Side-chain chemistry of a minibinder against SsrA-binding protein

A surface crowded with lysine and arginine poses an awkward chemical problem: its charges are costly to remove from water, yet a binder must approach closely to cover the nonpolar groups among them. SsrA-binding protein from the bacterial candidate phyla presented such a site to a 94-residue helical minibinder. All structures were computer-generated models, and effects on binding were predicted from them rather than measured.

Target sequence: MKKLVNKNRRAFYDYEIGDRYEAGMSLFGSEIKSIREGRVTLRGSFISIQGGEAFWKSGLIQPWEHMKQGTGHEDRRDRKLLLHKKELKKIIKAMDERGATIVPLALVLVRGRAKLQIAIAKGKKQYDKRHDLKEKDVKRRELAGSIRL

Starting binder sequence: SDLFNEDDPFSKEEYEEMLDKVYDILKEAYKKQGVSDKEFDKQFKEIYKVFLRLFKEDAKQLIDILEDFAAEGTEYASVFYELINVLKDFLDLN

Computed backbone of the complex, before any changes:
Amino acid sequence: MKKLVNKNRRAFYDYEIGDRYEAGMSLFGSEIKSIREGRVTLRGSFISIQGGEAFWKSGLIQPWEHMKQGTGHEDRRDRKLLLHKKELKKIIKAMDERGATIVPLALVLVRGRAKLQIAIAKGKKQYDKRHDLKEKDVKRRELAGSIRL
Amino acid sequence: SDLFNEDDPFSKEEYEEMLDKVYDILKEAYKKQGVSDKEFDKQFKEIYKVFLRLFKEDAKQLIDILEDFAAEGTEYASVFYELINVLKDFLDLN
């Protein structure tokens, strides 16, 4: 059973979402405690490949308020992702060959363990001015007919 | 119906939370026009379907359309700005 902790809703606005993966994370005990309290923000974070390994960069896990001063964690530190070798190869290939970005979609608890759901993604607009204008006009008229103010 | 499925990035509950806010905004606007709650609820069934579908197809474009409506400068401009804000909050754009 999975419990949703945080969802990166902005990613679904910015990107076309492709193949999805669920990664484990190398976390400190203080981070696990903060995650269980929902003190996580995915917005603005991303996945980077460094030395053939995947890292969740700029993810916010707020400090655990009950930790003694100077014993917590850095809130936006890089966190190593734990992925199957096969999955990691697919991700690296997508980044190298298609120029894809890898985005975090959600952080979940699976039987008490924190997992990061990530996806291969590309920018939403492959722009075609002719189609964009026609589609917008059709949708504008449809919405105006529905919301009659 | 096809409005909700397992491949969707948002759950039915998440969409319903957003659309409850849309409902409240539009209900108040329609009430000022003299539309009864009963008639509004009837009309909102279609508004719900269109709004949700357009959101799922291209939320950026839906926001842009609402901005165009707000820019028309009618007495209902504030209603469209409220709707835009609901969508932006839902998408973490604010």

Initially, the binder's N-terminal region and tail lay against the target segment from Lys7 to Tyr13, while its helices cradled the target's C-terminal stretch from Asp132 to Leu149. Each design was made from, and compared with, the best design so far. All substitutions were in the binder.

1. The design p.Asp58Asn/p.Ala59Val altered a loop aspartate that grazed target Lys139 and a helix 3 alanine that grazed target Tyr13. The variant was predicted to bind better, and both substitutions were carried forward. Binder Val59 now packed against target Tyr13, while Asn58 remained marginal to the interface. The larger aliphatic group plausibly covered more of the ring, although neither substitution was tested alone.

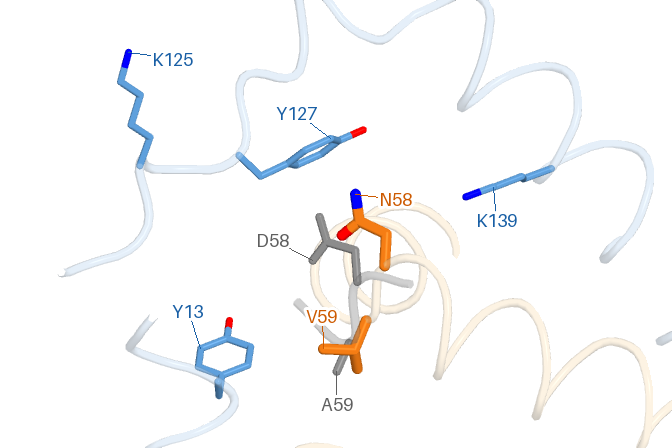
The p.Asp58Asn/p.Ala59Val sites, with old side chains in gray, new ones in orange, and target Tyr13, Tyr127 and Lys139 in blue. These views use one predicted model apiece and draw its polar contacts as dashes; the description keeps to bonds found in a majority of the models.

2. In p.Asp92Lys, the original tail residue rested against target Arg43 and formed backbone hydrogen bonds with target Arg10 and Arg43. The computed verdict was that the change destabilized binding. Lysine kept those bonds and reached target Arg9, but binder Asp68 lost its salt bridge to target Arg140. A positive charge among three arginines was probably unfavorable.

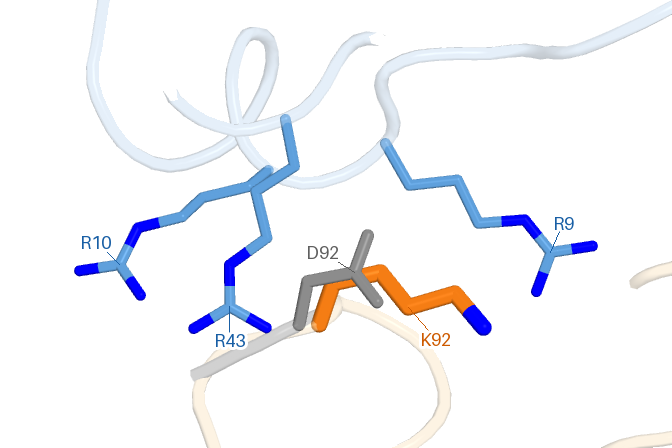
The p.Asp92Lys substitution beside target Arg9, Arg10 and Arg43.

3. The pair p.Phe10Lys/p.Phe51His replaced a loop ring lying against target Arg9 and Phe12 and a helix 2 ring skimming target Leu143 and Ile147. Compared with the best design so far, it was predicted to reduce affinity greatly. No reliable binding arrangement emerged. Either polar replacement could have disrupted nonpolar packing, at the interface or within the binder.

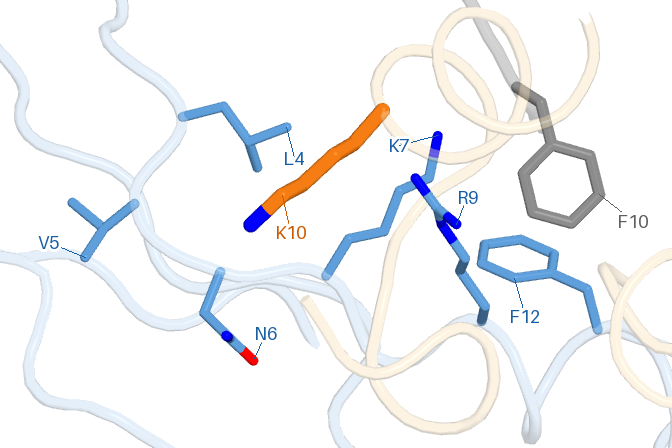
The p.Phe10Lys site, superimposed on the earlier pose, near target Lys7, Arg9 and Phe12.

4. In p.Glu14Asn/p.Lys60Gln, the helix 1 glutamate had formed salt bridges with target Lys7 and Arg9, and the helix 3 lysine had lain against target Tyr13 and Tyr127. The pair appeared to leave modelled affinity far lower. Asparagine only brushed target Arg9, and glutamine found no stable partner. Lost charge pairing and lost packing may both have contributed.

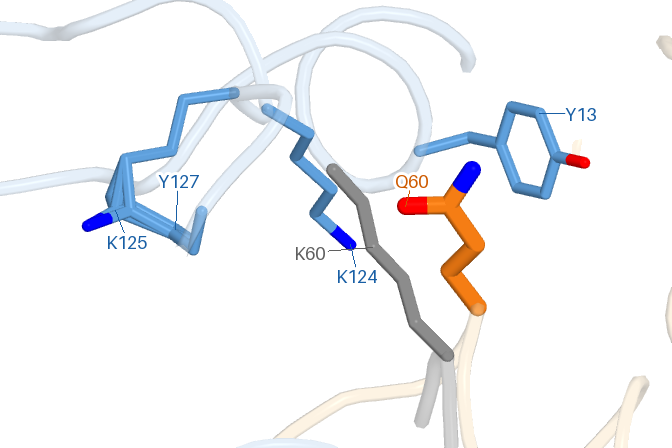
The p.Lys60Gln substitution with target Tyr13, Lys124 and Tyr127.

5. The design p.Tyr30Phe/p.Phe51Met changed a helix 1 tyrosine, which touched target Leu149 and hydrogen-bonded to the backbone of target Arg148, together with the ring skimming target Leu143 and Ile147. On evaluation, it was expected to bind about as strongly as the best design so far, and it was not retained. Phenylalanine kept the packing without the hydrogen bond, and methionine stayed peripheral, suggesting that the hydroxyl was dispensable in this context.

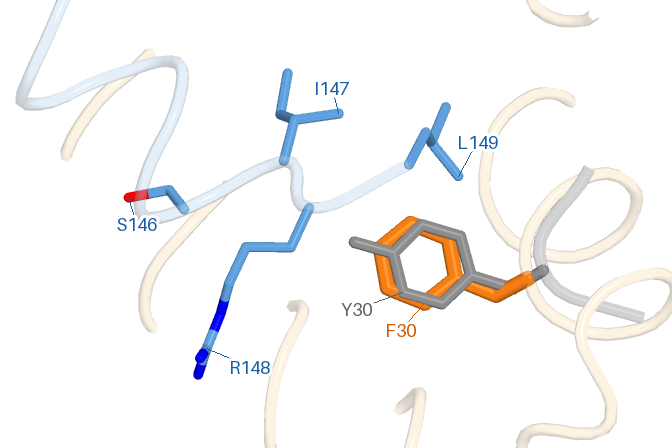
The p.Tyr30Phe substitution beside target Ile147, Arg148 and Leu149.

6. Before p.Ala29Lys/p.Leu93Ile, the helix 1 alanine contacted target Leu149, and the tail leucine contacted target Arg10 and Tyr13. The variant was predicted to bind worse. Both replacements kept their partners, but binder Tyr30 left target Leu149 and shifted its hydrogen bond, while binder Leu26 left target Ile147. Lysine may have crowded the target's terminus, though isoleucine could also have been responsible.

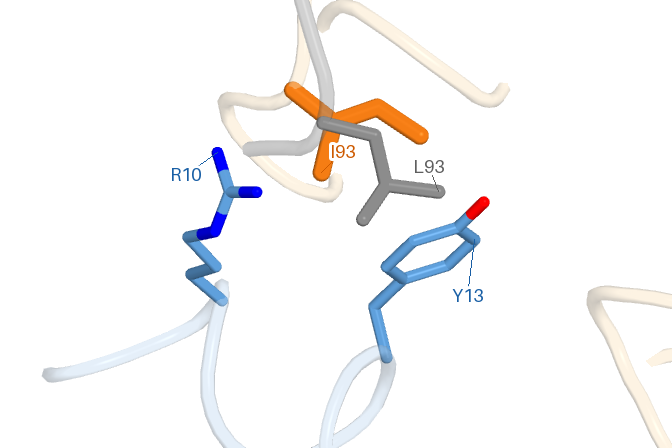
The p.Leu93Ile substitution with target Arg10 and Tyr13.

7. The substitution p.Leu3Phe enlarged an N-terminal loop residue that had no persistent target contact. It was judged about neutral for predicted binding and was not kept. The ring reached target Lys2, but this peripheral contact apparently added little.

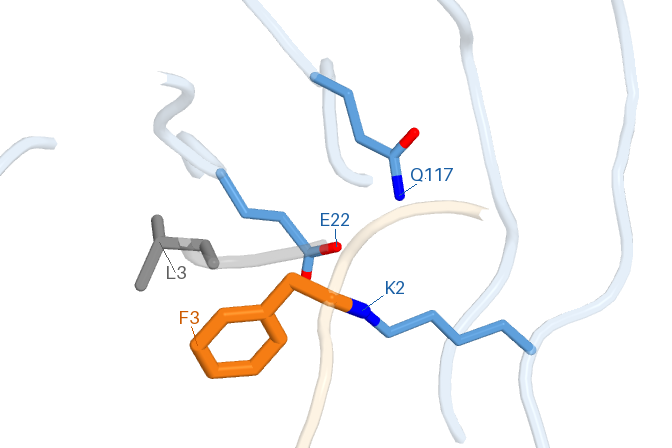
The p.Leu3Phe site near target Lys2, Glu22 and Gln117, with the old binder superimposed on the new pose.

8. In p.Gln61Asp, the helix 3 glutamine had packed against target Tyr127, Glu135 and Lys136 and hydrogen-bonded to target Lys139. The change was predicted to reduce affinity. Aspartate formed a salt bridge with that lysine, but binder Glu57 and Asp68 lost theirs to target Lys139 and Lys136, respectively. The shorter acid seemingly competed with existing pairs while covering less surface.

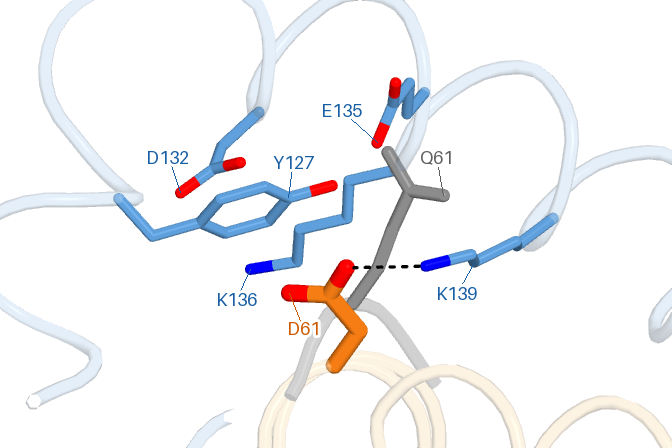
The p.Gln61Asp substitution among target Tyr127, Glu135, Lys136 and Lys139.

9. The pair p.Phe4Trp/p.Leu54Gln altered a loop residue without a regular partner and a helix 2 leucine seated against target Lys139 and Leu143. It seemed to leave computed affinity much lower. The binder could not be placed with confidence. An amide may have been ill suited to the leucine's aliphatic surroundings, but an effect of tryptophan could not be excluded.

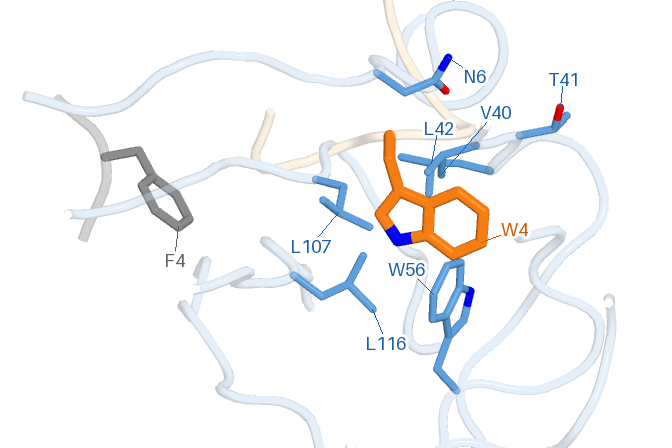
The p.Phe4Trp site, superimposed on the earlier pose, near target Val40, Leu42 and Trp56.

10. The design p.Leu3Phe/p.Glu14Leu revisited the unengaged loop leucine and the glutamate paired with target Lys7 and Arg9. As modelled, it bound more weakly than the best design so far. Phenylalanine grazed target Arg20, and binder Leu14 held no steady contact. Because p.Leu3Phe alone had been about neutral, removal of the glutamate's salt bridges was the likelier cause.

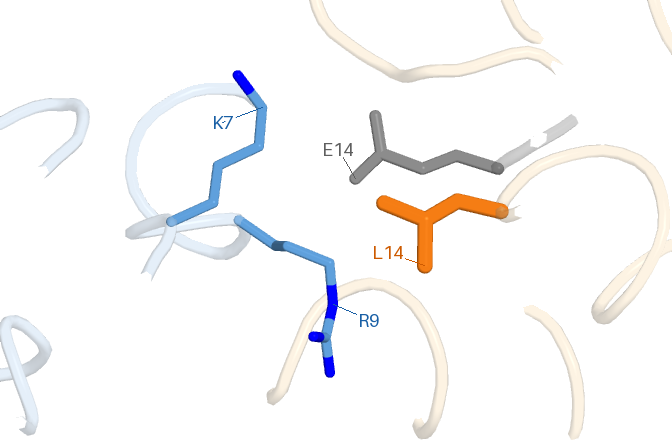
The p.Glu14Leu substitution with target Lys7 and Arg9.

11. With p.Ser11Trp, a large ring replaced a loop serine that lightly touched target Lys7. The variant was expected to bind worse. Tryptophan reached target Ala106, but binder Pro9 lost its hold on target Lys7 and Phe12, and binder Phe10 left target Arg9. The bulk probably displaced the loop, outweighing contacts gained elsewhere.

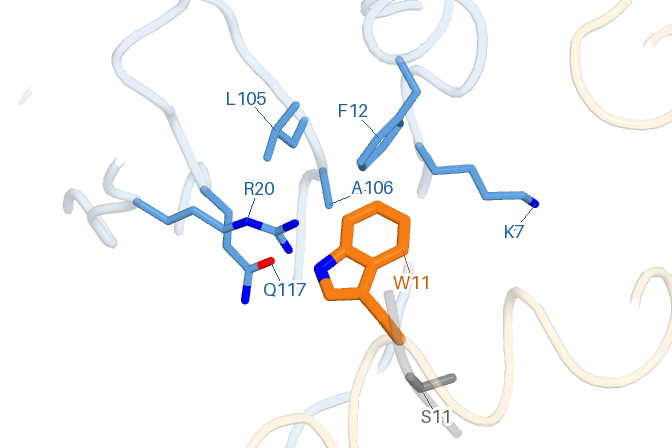
The p.Ser11Trp substitution near target Lys7, Phe12 and Ala106.

12. In p.Phe4Tyr/p.Asp64Glu, the loop ring had no lasting contact, whereas the helix 3 aspartate touched target Tyr127 and paired with target Lys129 and Lys136. The prediction classed the change as destabilizing for binding. Tyrosine remained unengaged, and glutamate kept only the bridge to target Lys136. The longer acid may have fitted less well, although it was not tested separately.

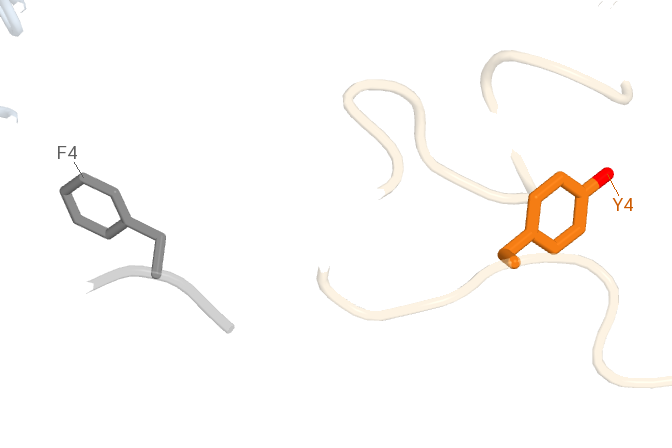
The p.Phe4Tyr site, with the old binder superimposed on the new pose and no target residue close enough to draw.

13. The substitution p.Phe90Gln removed a helix 4 ring that lay against target Arg9. It was predicted to lower affinity. Glutamine scarcely reached the arginine, and binder Asp64 lost its bridge to target Lys136. An aromatic face probably offered arginine a better packing surface than a flexible amide did.

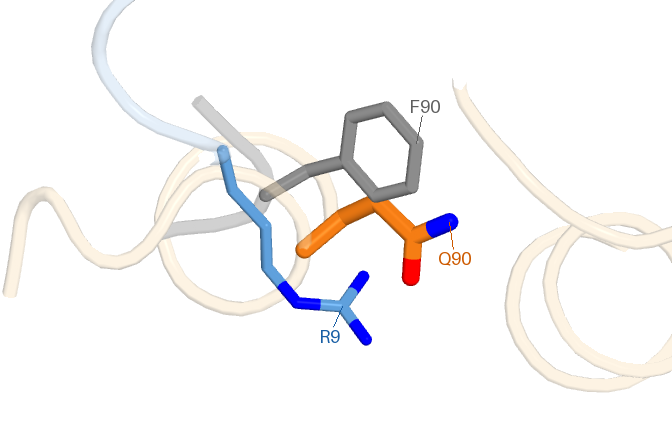
The p.Phe90Gln substitution beside target Arg9.

14. Before p.Pro9Phe/p.Asp92Gly, the loop proline touched target Phe12 and made a backbone hydrogen bond with target Lys7, while the tail aspartate engaged target Arg10 and Arg43. The pair appeared to leave predicted affinity higher, and this became the best design so far. Phenylalanine preserved the proline's contacts and added packing against target Lys7, Arg9 and Leu105. Glycine kept the backbone bond to target Arg43, and binder Phe55 and Val59 closed onto target Phe12. A larger nonpolar cluster was a plausible explanation, but the two contributions were not separated.

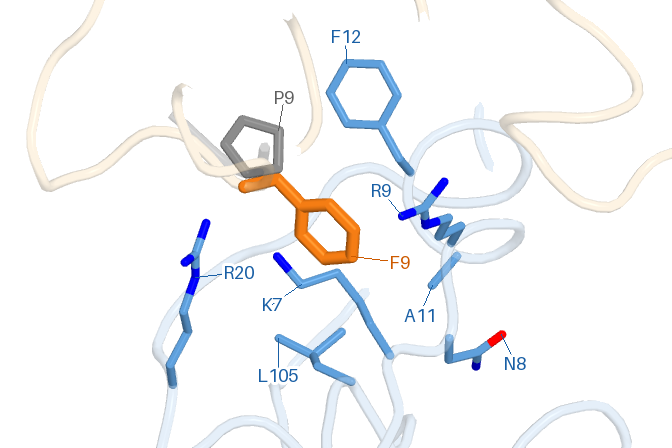
The p.Pro9Phe substitution among target Lys7, Arg9, Phe12 and Leu105.

15. The substitution p.Leu54Val shortened the helix 2 residue seated against target Lys139 and Leu143. This binder was computed to bind more strongly and was carried forward. Valine kept both partners, while binder Glu57, Gln61 and Leu62 gained contacts with target Lys139, Asp132 and Leu143, respectively. Although binder Leu26 left target Ile147, the smaller hydrophobic group may have let the helices settle closer together.

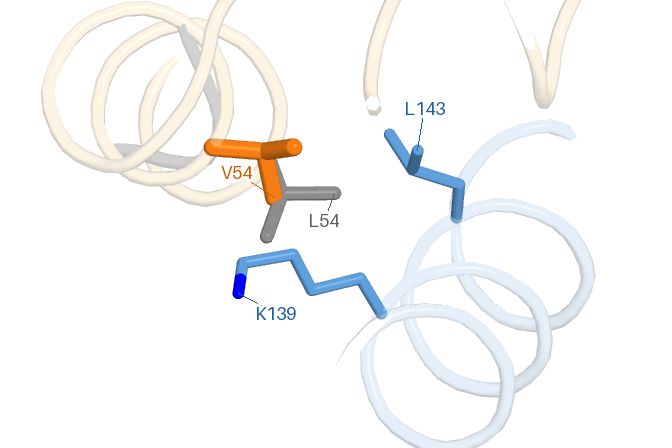
The p.Leu54Val substitution with target Lys139 and Leu143.

16. In p.Phe69Tyr/p.Gly92Glu, the helix 3 ring had nestled against target Arg140, Leu143 and Ala144, and the glycine backbone had bonded to target Arg43. The variant was predicted to bind far worse. Its placement was too uncertain to assign contacts. Burial of an unpaired hydroxyl was one possible cause, though glutamate may have contributed.

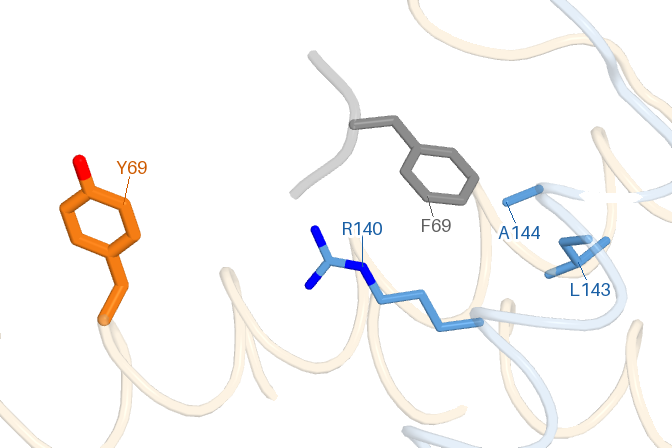
The p.Phe69Tyr site, superimposed on the earlier pose, near target Arg140, Leu143 and Ala144.

17. The design p.Ile47Tyr replaced a helix 2 residue in contact with target Ser146 and Ile147. The modelled effect on binding was destabilizing. Tyrosine lost both partners and merely brushed target Arg148, while binder Ala29 parted from target Leu149. The ring was probably too large for this position.

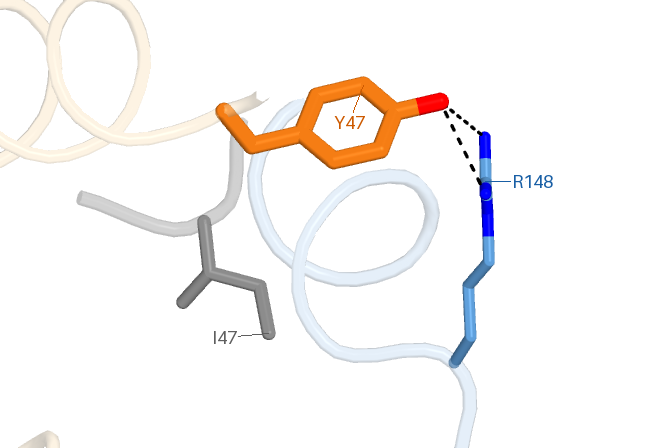
The p.Ile47Tyr site near target Arg148, with the old binder superimposed on the new pose.

18. The pair p.Phe55Met/p.Gly92Asp changed a helix 2 ring touching target Phe12 and the glycine bonded to target Arg43. It was predicted to roughly preserve affinity and was not adopted. Both contacts survived, and aspartate also touched target Arg9, which lost its bridge to binder Glu17. Both positions seemed tolerant of these residues, unless opposing effects cancelled.

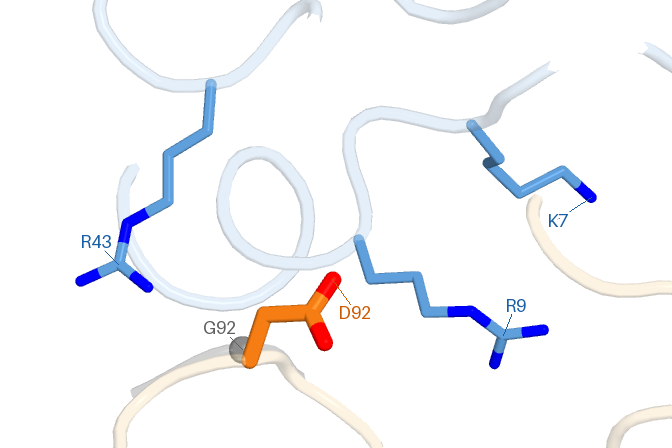
The p.Gly92Asp substitution with target Lys7, Arg9 and Arg43.

The best design overall was design 15, carrying p.Pro9Phe/p.Leu54Val/p.Asp58Asn/p.Ala59Val/p.Asp92Gly. It was predicted to bind far better than the starting binder, and its interface was modelled with confidence.

Final binder sequence: SDLFNEDDFFSKEEYEEMLDKVYDILKEAYKKQGVSDKEFDKQFKEIYKVFLRVFKENVKQLIDILEDFAAEGTEYASVFYELINVLKDFLGLN

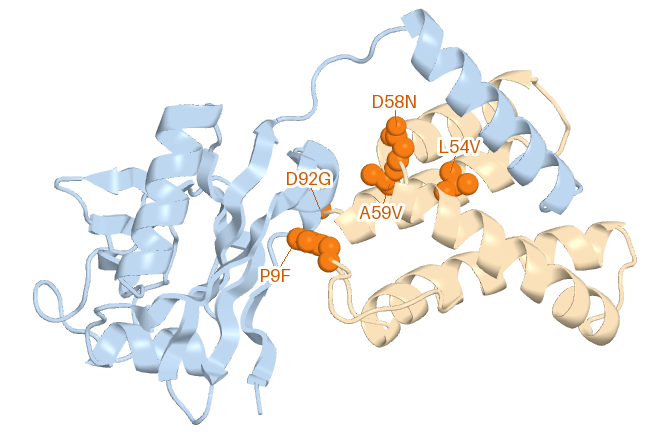
The whole final complex, with the target in pale blue, the binder in pale orange and side chains that differ from the start as orange spheres.

The predictions favored closely fitted nonpolar contacts bordered by well-placed acids. Around target Arg9, Phe12 and Tyr13, the preferred binder carried aromatic rings at positions 9, 10 and 90, valine at 59 and a hydrophobic residue at 55, with glutamate at 14 pairing with target Lys7 and Arg9. Along the target's C-terminal helix, it placed compact aliphatic groups at 47, 50, 54 and 65, phenylalanine at 69 and neutral glutamine at 61. Binder acids at 57, 64, 68 and 72 met target Lys136, Lys139 and Arg140. Some of these preferences rested only on modelled contacts or paired substitutions.

The predictions most clearly disfavored lysine at binder position 92, bulky rings at 11 and 47, aspartate at 61, and loss of the acid at 14 or the ring at 90. Paired substitutions also cautioned against added polarity at 10, 51, 54 and 69. Even on this basic surface, a new salt bridge or a larger side chain was not favored when it came at the expense of the contacts around it.